Mutating a nanobody against a bacterial GntR family regulator

The starting design is a 116-residue nanobody that sits against a mostly helical surface of a bacterial GntR family transcriptional regulator. Every structure and binding outcome here is computed rather than measured.

Target sequence: MDAIAAPRRLHSHVVDALVRMIAGGELSPGNLLPTEPEMSARFGVSRSVVREALRVLGAKGLVEVRHGSGTRVTAPDRWDPLDPAVLAVLRGRGPSAAVLHDLLEARTIVECEVAALAAQRGGRNEHLALEGALDVMRGAVDDPPRFVTGDSAFHLALLHAARNRVLERMTQPMHELLSYAQALTDAIPGVLERALADHETIAAAVVRHDAEGARTAMRAHLAQTQRDVISLSEER

Starting nanobody: QVQLQESGGGLVQAGGSLRLSCAASGNTFSINWMGWYRQAPGKEREFVAGIVVGLTKYADSVKGRFTISRDNAKNTVYLQMNSLKPEDTAVYYCAAFSYFSQETYWGQGTQVTVSS

Structure prediction before any mutation:
């Protein structure tokens, strides 16, 4: 008979629409969603399609059913920051302070060891890529968008030099969310010049194959970044 | 896609003022940074001013004379240019940037000419 489930296009479109409404602020944490009949009418789909979309969003932690009260958008603290639908919401709204703190801690744990591995395993191609990224950053201390592209190329070169594909995949969702923190801190006077100096120190350790030096330099850099983010968050 | 529309360029005498505007439209949710660049004939495009989350940054050559501001409700960035000099003559480009996708969007440019 039918060994393959029916295509899920209709409820996926409802999921996408609701994610966009949450990302754009039409639905905020704590808000009630429209009722199933209202959504069925609005999106031109059956109630069962709506119900399936709500089940998907519930499994992702974006909505919850409350007995007698309908379906509500959950608090951001409960969102899985690595889930693609949640990432789409956070692009529009930014991560919470708690999520951002956890991301910065995870970044420090992972990227310090990435730097150490890059020092142990990196070769000429990765060393050239690091220097190319540094050249971009040196020319861009007054140009935050261009500096960011150099910064990203630098961290990518470290990941490639570490020669661990699992680490590469684990860091992708973190980079997306950390871009929010970078947008905030890049406006701090002198921060790009300091970041450049930090990257030069890291690269020097990697090129001379000094794993502990690379780890220590990365830790110092990320600790300062974390302090800057916390300071700006408290001022808000 | 993000679309940027500049306005406010023109001819002005040295010492004068102009105000440039740039309205952003389209999928602007991920745009964190907006700013102005300029390109004089025969020179490379250079950064002039940028704004992110209310914080501003200026090129040294325009500090104290130019002010960038942003109206988030209108998705519009402004560049108030005072005490203009002939060396400020350039095509001024509005730019928008997403730290998330690292894509830069450019306006078509508006000519500013400062006569001596």
């Amino acid at each position: 008979m039918d060994a393959i489930a029916a295509p899920r296009r209709l409820h996926s479109h409802v999921v996408d629409a609701l994610v966009r409404m949450i990302a754009g602020g039409e639905l905020s944490p704590g808000n009630l969603l429209p009722t199933e009949p209202e959504m069925s009418a609005r999106f031109g789909v059956s109630r069962s399609v709506v119900r399936e979309a709500l089940r998907v969003l519930g499994a992702k932690g974006l909505v919850e059913v409350r007995h007698g009260s309908g379906t509500r958008v959950t608090a951001p603290d409960r969102w899985d920051p690595l889930d693609p639908a949640v990432l789409a919401v956070l692009r529009g709204r930014g991560p919470s302070a708690a999520v951002l703190h956890d991301l910065l801690e995870a970044r420090t744990i992972v990227e310090c060891e990435v730097a150490a591995l890059a020092a142990q395993r990196g070769g000429r191609n990765e060393h050239l890529a690091l220097e190319g990224a540094l050249d971009v950053m040196r020319g861009a201390v007054d140009d935050p968008p261009r500096f960011v592209t150099g910064d990203s190329a630098f961290h990518l070169a470290l990941l490639h030099a570490a020669r661990n594909r699992v680490l590469e995949r684990m860091t992708q969702p973190m980079h997306e969310l950390l871009s929010y923190a970078q947008a905030l801190t890049d406006a701090i006077p002198g921060v790009l010049e300091r970041a450049l100096a930090d990257h030069e120190t890291i690269a020097a350790a990697v090129v001379r194959h000094d794993a502990e030096g690379a780890r220590t330099a990365m830790r110092a850099h990320l600790a300062q970044t974390q302090r800057d983010v916390i300071s700006l968050s408290e001022e808000r | 896609q993000v679309q940027l529309q500049e306005s406010g360029g023109g001819l002005v005498q040295a010492g004068g003022s102009l105000r440039l505007s740039c309205a952003a439209s389209g999928n602007t949710f991920s745009i964190n940074w907006m700013g102005w660049y300029r390109q004089a004939p025969g020179k490379e495009r250079e950064f002039v001013a940028g704004i992110v989350v209310g914080l501003t940054k200026y090129a040294d050559s325009v500090k104290g004379r130019f002010t960038i501001s942003r109206d988030n409700a209108k998705n519009t960035v402004y560049l108030q240019m005072n005490s203009l000099k002939p060396e400020d003559t350039a095509v001024y480009y509005c730019a928008a940037f997403s730290y998330f996708s690292q894509e830069t969007y450019w306006g078509q440019g508006t000519q500013v000419t400062v006569s001596s």

Numbering runs sequentially along each chain and follows no antibody scheme. In the nanobody's CDR3, Tyr99 lies between the target helix carrying Val148 and the one carrying Ala183, flanked by Phe97 and Phe100. Val52, Val53 and Leu55 of CDR2 rest on the target's Ala183, Leu184 and Ala187, respectively. Trp33 of CDR1 covers target Pro145, while framework residues Tyr37 and Phe47 meet the target loop at Asp143 and Asp142.

Mutations always refer to the nanobody, and the residues they contact belong to the target. Each trial is compared with the baseline, the best design so far.

Trial 1 makes Tyr99Arg and Phe100Val in CDR3. Tyr99 lies against Val148, Ser179, Gln182 and Ala183 and hydrogen-bonds to Asp186, while Phe100 touches Arg91 and Glu176. The pair is predicted to impair binding severely, and no reliable bound arrangement emerges. Losing neighboring aromatic rings probably removes much of the loop's contact surface.

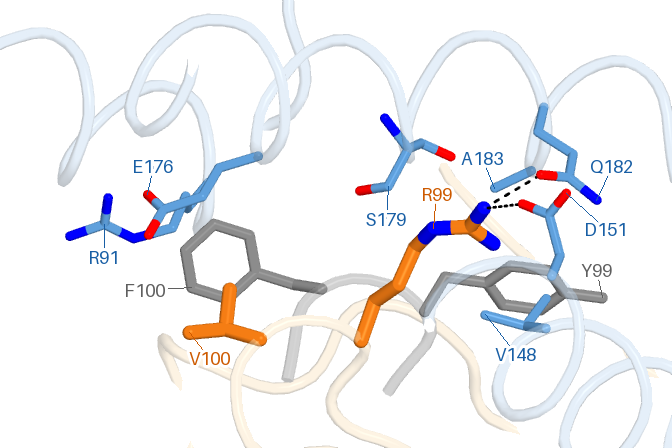
Tyr99Arg and Phe100Val near target Arg91, Val148, Glu176 and Ala183, with old side chains gray, new ones orange and target residues blue. These views use one predicted model apiece and draw its polar contacts as dashes; some don't hold up in repeat predictions, and the text doesn't count them.

Trial 2 turns to CDR1 with Ser30Thr and Trp33Val. Ser30 only grazes Arg91, and Trp33 rests on Pro145. This variant is a much poorer predicted binder, with no dependable placement. Proline packs well against aromatic faces, so the lost tryptophan is the likelier cause.

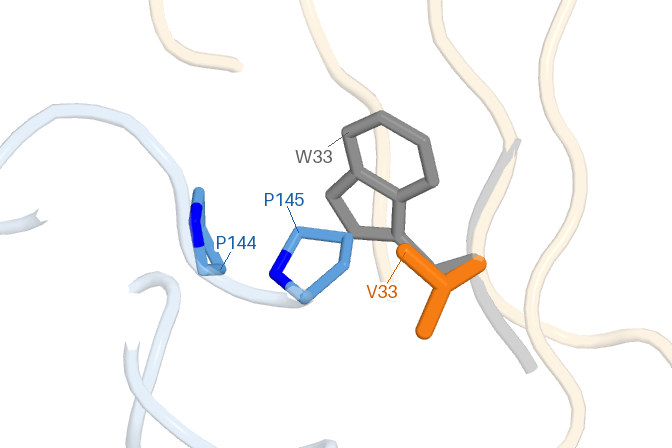
Trp33Val, overlaid on the baseline pose, beside target Pro144 and Pro145.

Trial 3 combines Leu55Glu, at the CDR2 contact with Ala187, and Tyr99Val, between the helices. Predicted binding falls sharply, and the position of the nanobody becomes uncertain. Glutamate is a poor partner for alanine's methyl group, and valine can neither span the tyrosine's site nor hydrogen-bond to Asp186. Either could be responsible.

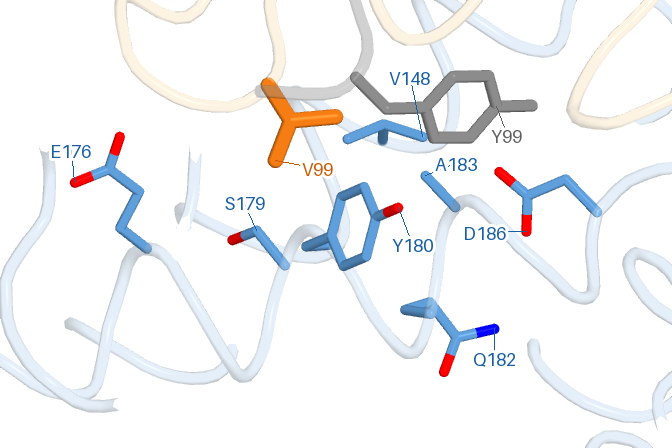
Tyr99Val among target Val148, Ser179, Gln182, Ala183 and Asp186.

Trial 4 pairs Phe97Tyr with Tyr99Arg. Phe97 sits on Pro145 and Val148, the latter shared with Tyr99. The result is a far poorer predicted binder that finds no convincing fit. Arginine could in principle pair with Asp186, but a flexible, charged chain may be no substitute for a flat ring here.

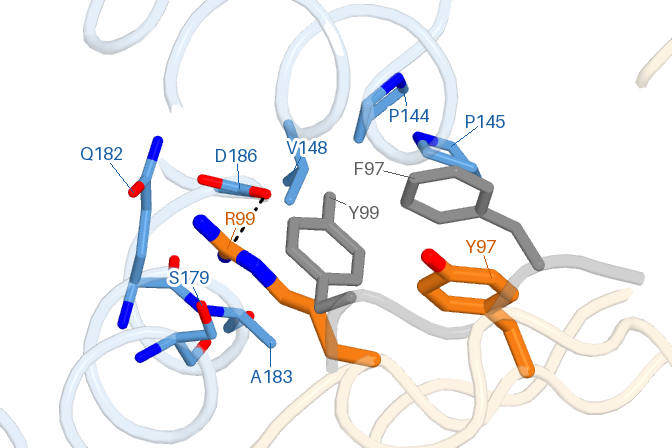
Phe97Tyr and Tyr99Arg near target Pro145, Val148, Ala183 and Asp186.

Trial 5 keeps Tyr99 and changes the rings around it, with Phe97Trp over Pro145 and Val148 and Phe100Leu beside Arg91 and Glu176. These mutations are predicted to impair binding greatly, leaving no trustworthy complex. Both new residues are hydrophobic, which suggests that shape matters too.

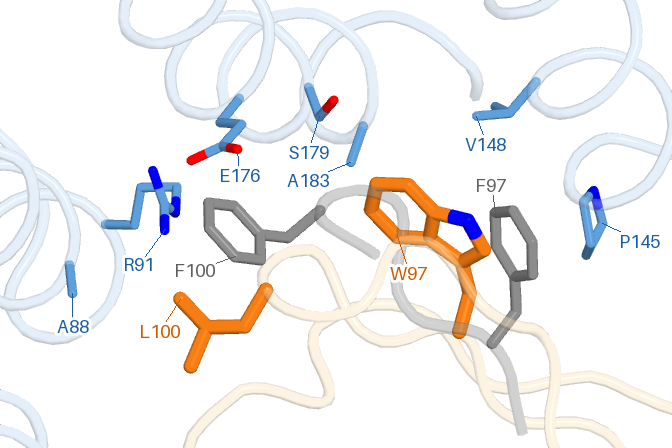
Phe97Trp and Phe100Leu near target Arg91, Pro145, Val148 and Glu176.

Trial 6 introduces Phe29Tyr and Phe97Leu. Phe29 in CDR1 brushes Gly24, Arg91 and Gly92, while Phe97 covers Pro145 and Val148. The variant is a much poorer predicted binder and cannot be placed with confidence. Given how slight Phe29's contacts are, suspicion falls mainly on the lost ring at 97.

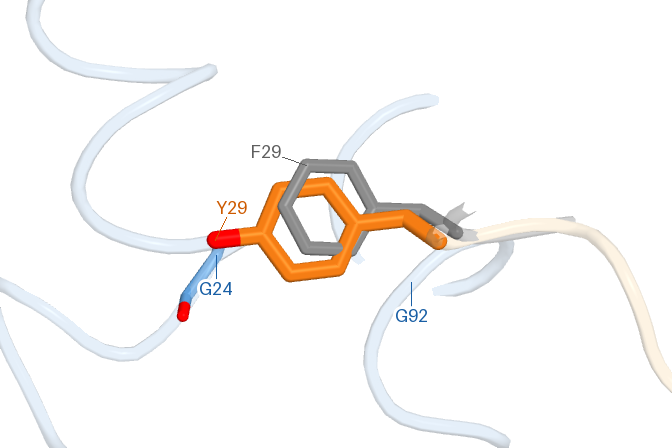
Phe29Tyr, overlaid on the baseline pose, near target Gly24 and Gly92.

Trial 7 tests Phe97Gly with Phe100Leu, replacing the rings on Pro145 and Val148 and on Arg91 and Glu176. A large loss of binding is predicted, with no settled arrangement. Glycine leaves nothing to cover the nonpolar patch and may also loosen CDR3.

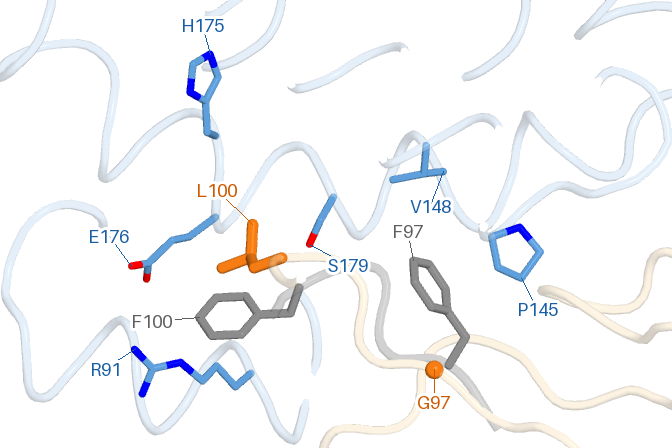
Phe97Gly and Phe100Leu, overlaid on the baseline pose, near target Arg91, Pro145, Val148 and Glu176.

Trial 8 makes Leu55Trp, at the Ala187 contact, and Tyr99Lys, at the residue bridging Val148 and Asp186. Together they are predicted to impair binding heavily, and the modelled complex is unreliable. Lysine, like arginine and valine, lacks the ring that seems to suit position 99, although the bulky tryptophan could also contribute.

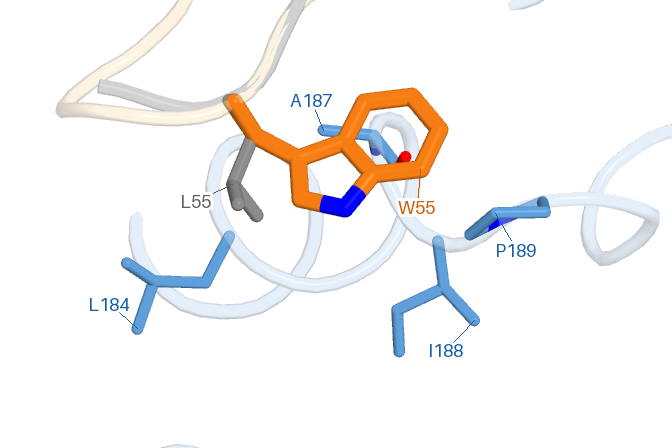
Leu55Trp, overlaid on the baseline pose, near target Leu184, Ala187 and Pro189.

Trial 9 brings Lys57Arg and Phe97His. Lys57 in CDR2 leans on Pro144, and Phe97 on Pro145 and Val148. This is a far poorer predicted binder, without a credible docking position. Histidine keeps a ring, but a smaller, more polar one that may suit proline and valine less well.

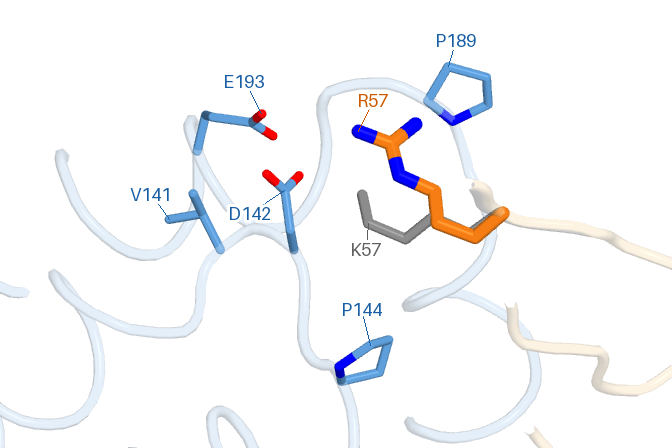
Lys57Arg, overlaid on the baseline pose, near target Val141, Asp142 and Pro144.

Trial 10 joins Lys57Arg, at the Pro144 contact, to Gln102Glu in CDR3. Gln102 touches Val148 and hydrogen-bonds to Ser152. Predicted binding is essentially unchanged, and the starting design remains the baseline. Glu102 preserves the glutamine's contacts. Arg57 stays on Pro144, reaches Leu192, and hydrogen-bonds to the backbone of Val141 and Asp186, yet these additions bring no net gain. Since arginine is tolerated here, histidine looks the likelier problem in trial 9.

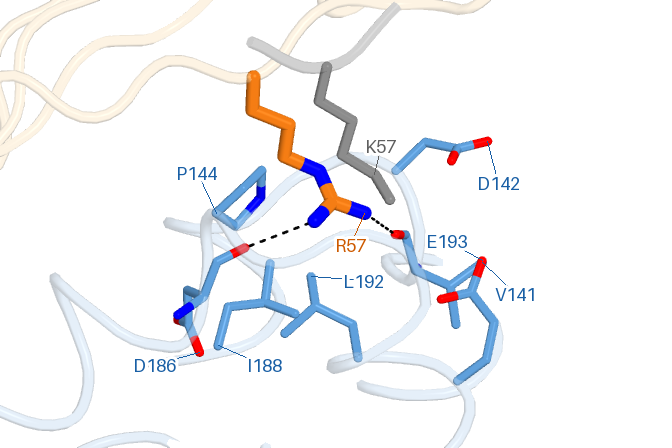
Lys57Arg among target Val141, Pro144, Asp186 and Leu192.

Trial 11 makes Asn32Asp in CDR1 and Thr104Trp in CDR3. Asn32 just brushes Ala183, and Thr104 has no consistent contact. The pair is predicted to improve binding, and both mutations enter the baseline. Asp32 forms a salt bridge with Arg91 and settles against Ala183, while Trp104 joins the rings on Pro145. Elsewhere, Phe29 gains contact with Gly92, Trp33 with Pro144 and Val53 with Ala183, although Tyr37 and Phe47 let go of the Asp142–Asp143 loop. The charge pairing, the added aromatic surface or both may account for the gain.

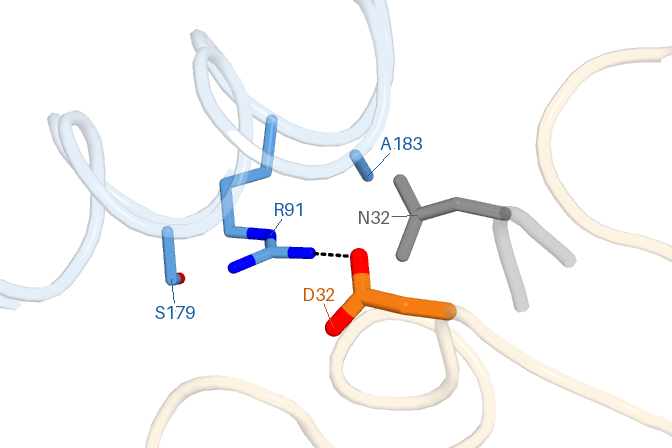
Asn32Asp with target Arg91, Ser179 and Ala183.

Trial 12 applies Val53Gly and Phe97Tyr to this baseline. Val53 rests on Ala183 and Leu184, and Phe97 on Pro145 and Val148. The variant is a poorer predicted binder. Tyr97 keeps the ring's contacts and adds a hydrogen bond to Thr149, while the backbone of Gly53 hydrogen-bonds to Arg236. However, the valine's packing is gone, and Asp32 loses both Arg91 and Ala183. These losses may outweigh the new bonds.

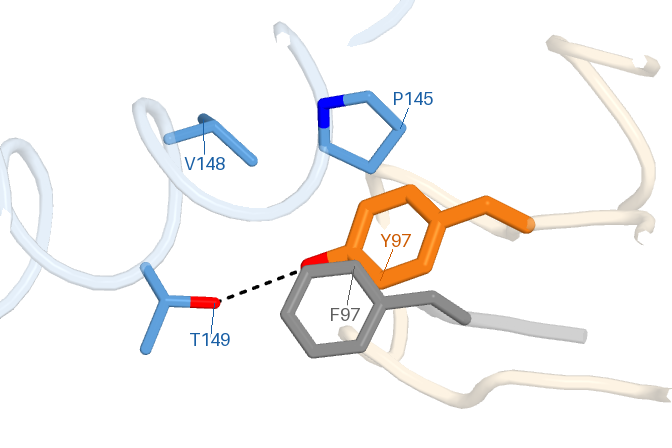
Phe97Tyr with target Pro145, Val148 and Thr149.

Trial 13 tries Leu55Phe and Phe97Leu. Leu55 now touches Asp186 and Ala187, and Phe97 still covers Pro145 and Val148. The combination is predicted to impair binding markedly. The nanobody shifts, with Phe55 lying against Tyr180, Ala183, Leu184 and Arg236, and Leu97 keeping Pro145 but losing Val148. The larger residue at 55 may displace the binder, or the smaller one at 97 may fail to hold it.

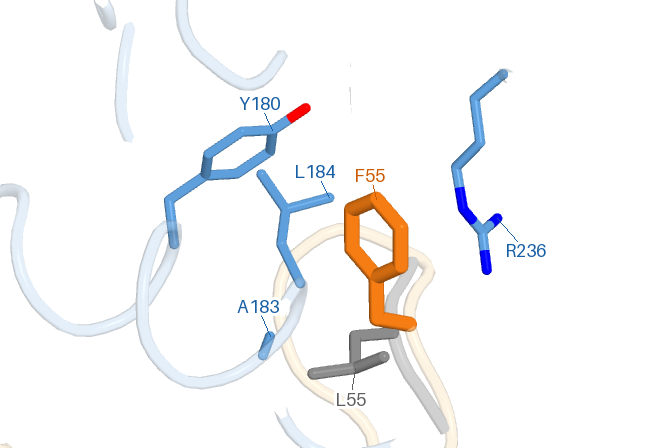
Leu55Phe near target Tyr180, Ala183, Leu184 and Arg236, with the old binder overlaid on the new pose.

Trial 14 changes CDR2 with Val53Ile, on Ala183 and Leu184, and Lys57Glu, on Pro144. Predicted binding drops steeply, and no well-defined complex results. A plausible cause is the charge reversal at 57, near the target's acidic Asp142, though an effect of isoleucine cannot be excluded.

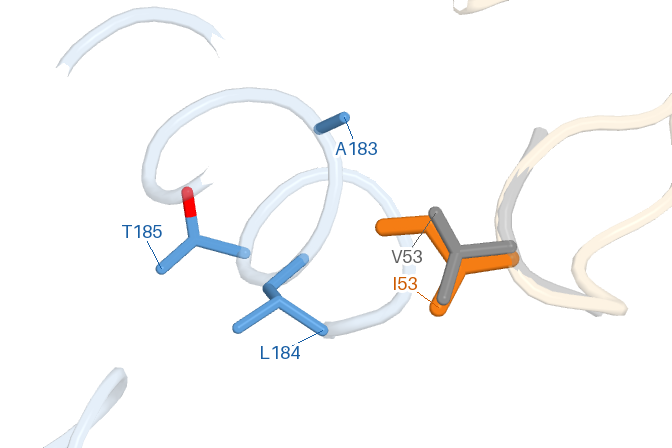
Val53Ile, overlaid on the baseline pose, near target Ala183, Leu184 and Thr185.

Trial 15 makes Leu55Ile and Phe100Ile. In the baseline, Leu55 meets Asp186 and Ala187, and Phe100 meets His175 and Glu176. The outcome is a much poorer predicted binder. Ile55 retains Ala187, Ile100 touches Arg91 and Glu176, and Asp32 slips off Ala183. Such modest contact changes do not explain so large a loss.

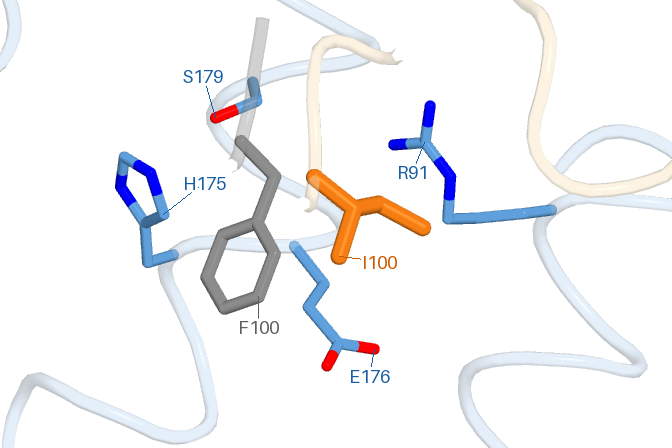
Phe100Ile with target Arg91, His175, Glu176 and Ser179.

Trial 16 adds a hydroxyl to each CDR3 phenylalanine, with Phe97Tyr on Pro145 and Val148 and Phe100Tyr on His175 and Glu176. This is predicted to impair binding severely, and no reliable placement is found. Tyr97 was accommodated in trial 12, so the hydroxyl at 100 may be the harder one to fit, though neither is tested alone.

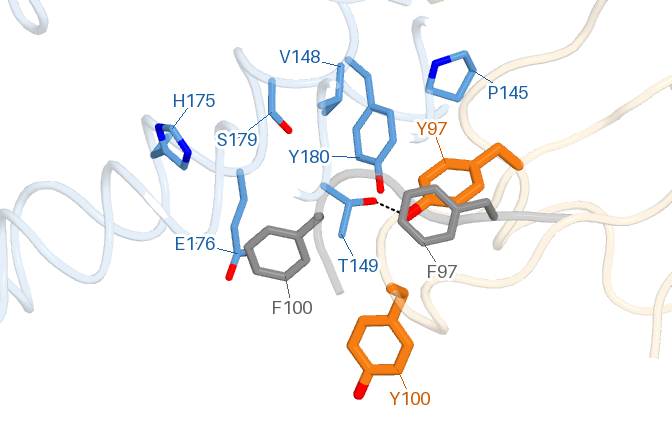
Phe97Tyr and Phe100Tyr near target Pro145, Val148, His175 and Glu176.

Trial 17 introduces Val53Glu and Gly54Asp in CDR2. Val53 lies on Ala183 and Leu184, while Gly54 makes no steady contact. The variant is a better predicted binder and becomes the baseline. Both new residues form salt bridges with Arg236, and Glu53 also hydrogen-bonds to Tyr180 while packing against it and Leu184. Val52 gains Leu184, and Tyr37 recovers its hydrogen bond to Asp143. Unlike glycine, glutamate has carbons to continue the valine's packing, which may let the loop add charge pairing at little cost.

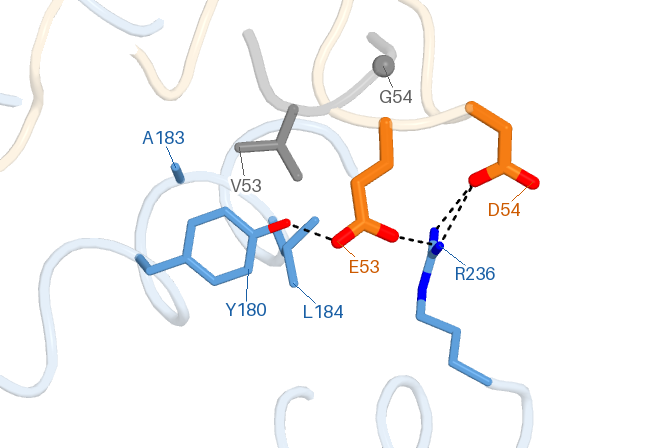
Val53Glu and Gly54Asp with target Tyr180, Ala183, Leu184 and Arg236.

The best design overall carries Asn32Asp, Val53Glu, Gly54Asp and Thr104Trp. It is a far better predicted binder than the start, although its modelled interface is only moderately confident.

Final nanobody: QVQLQESGGGLVQAGGSLRLSCAASGNTFSIDWMGWYRQAPGKEREFVAGIVEDLTKYADSVKGRFTISRDNAKNTVYLQMNSLKPEDTAVYYCAAFSYFSQEWYWGQGTQVTVSS

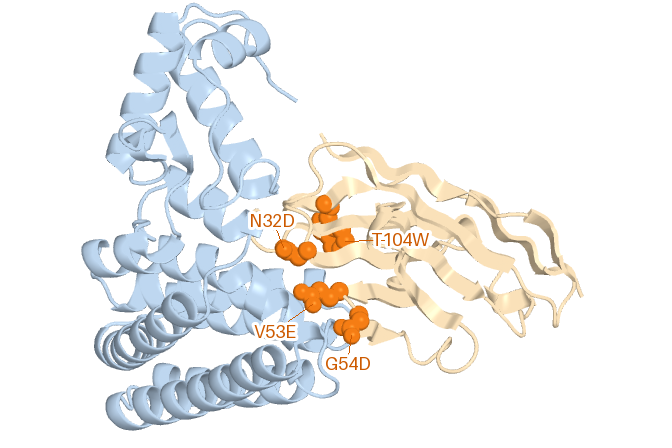
The final complex, with the target pale blue, the nanobody pale orange and side chains that differ from the start as orange spheres.

For this target, the predictions favor an aromatic core with acidic residues at its edge. Nanobody Tyr99 spans the helices and hydrogen-bonds to target Asp186, Phe100 meets Arg91 and Glu176, and Trp33, Phe97 and Trp104 gather on Pro145. Nanobody Val52 and Leu55 supply aliphatic packing around the target's Ala183, Leu184 and Ala187. Glutamine or glutamate at 102 can hydrogen-bond to target Ser152, and lysine or arginine suits position 57.

The predicted gains come from pairs that include a previously idle position. Acidic residues at 53 and 54 complement target Arg236, though that residue ends the chain shown and may be mobile. Asp32 accompanies the other gain, but its salt bridge to Arg91 is not evident in the final model, where it packs on Ala183.

The predictions argue against replacing the rings at 33, 97, 99 and 100, even with other aromatics at 97 and 100, and against changing Leu55, stripping the side chain from 53 or making 57 acidic. Because every trial changes a pair of residues, these preferences remain inferences about the individual positions.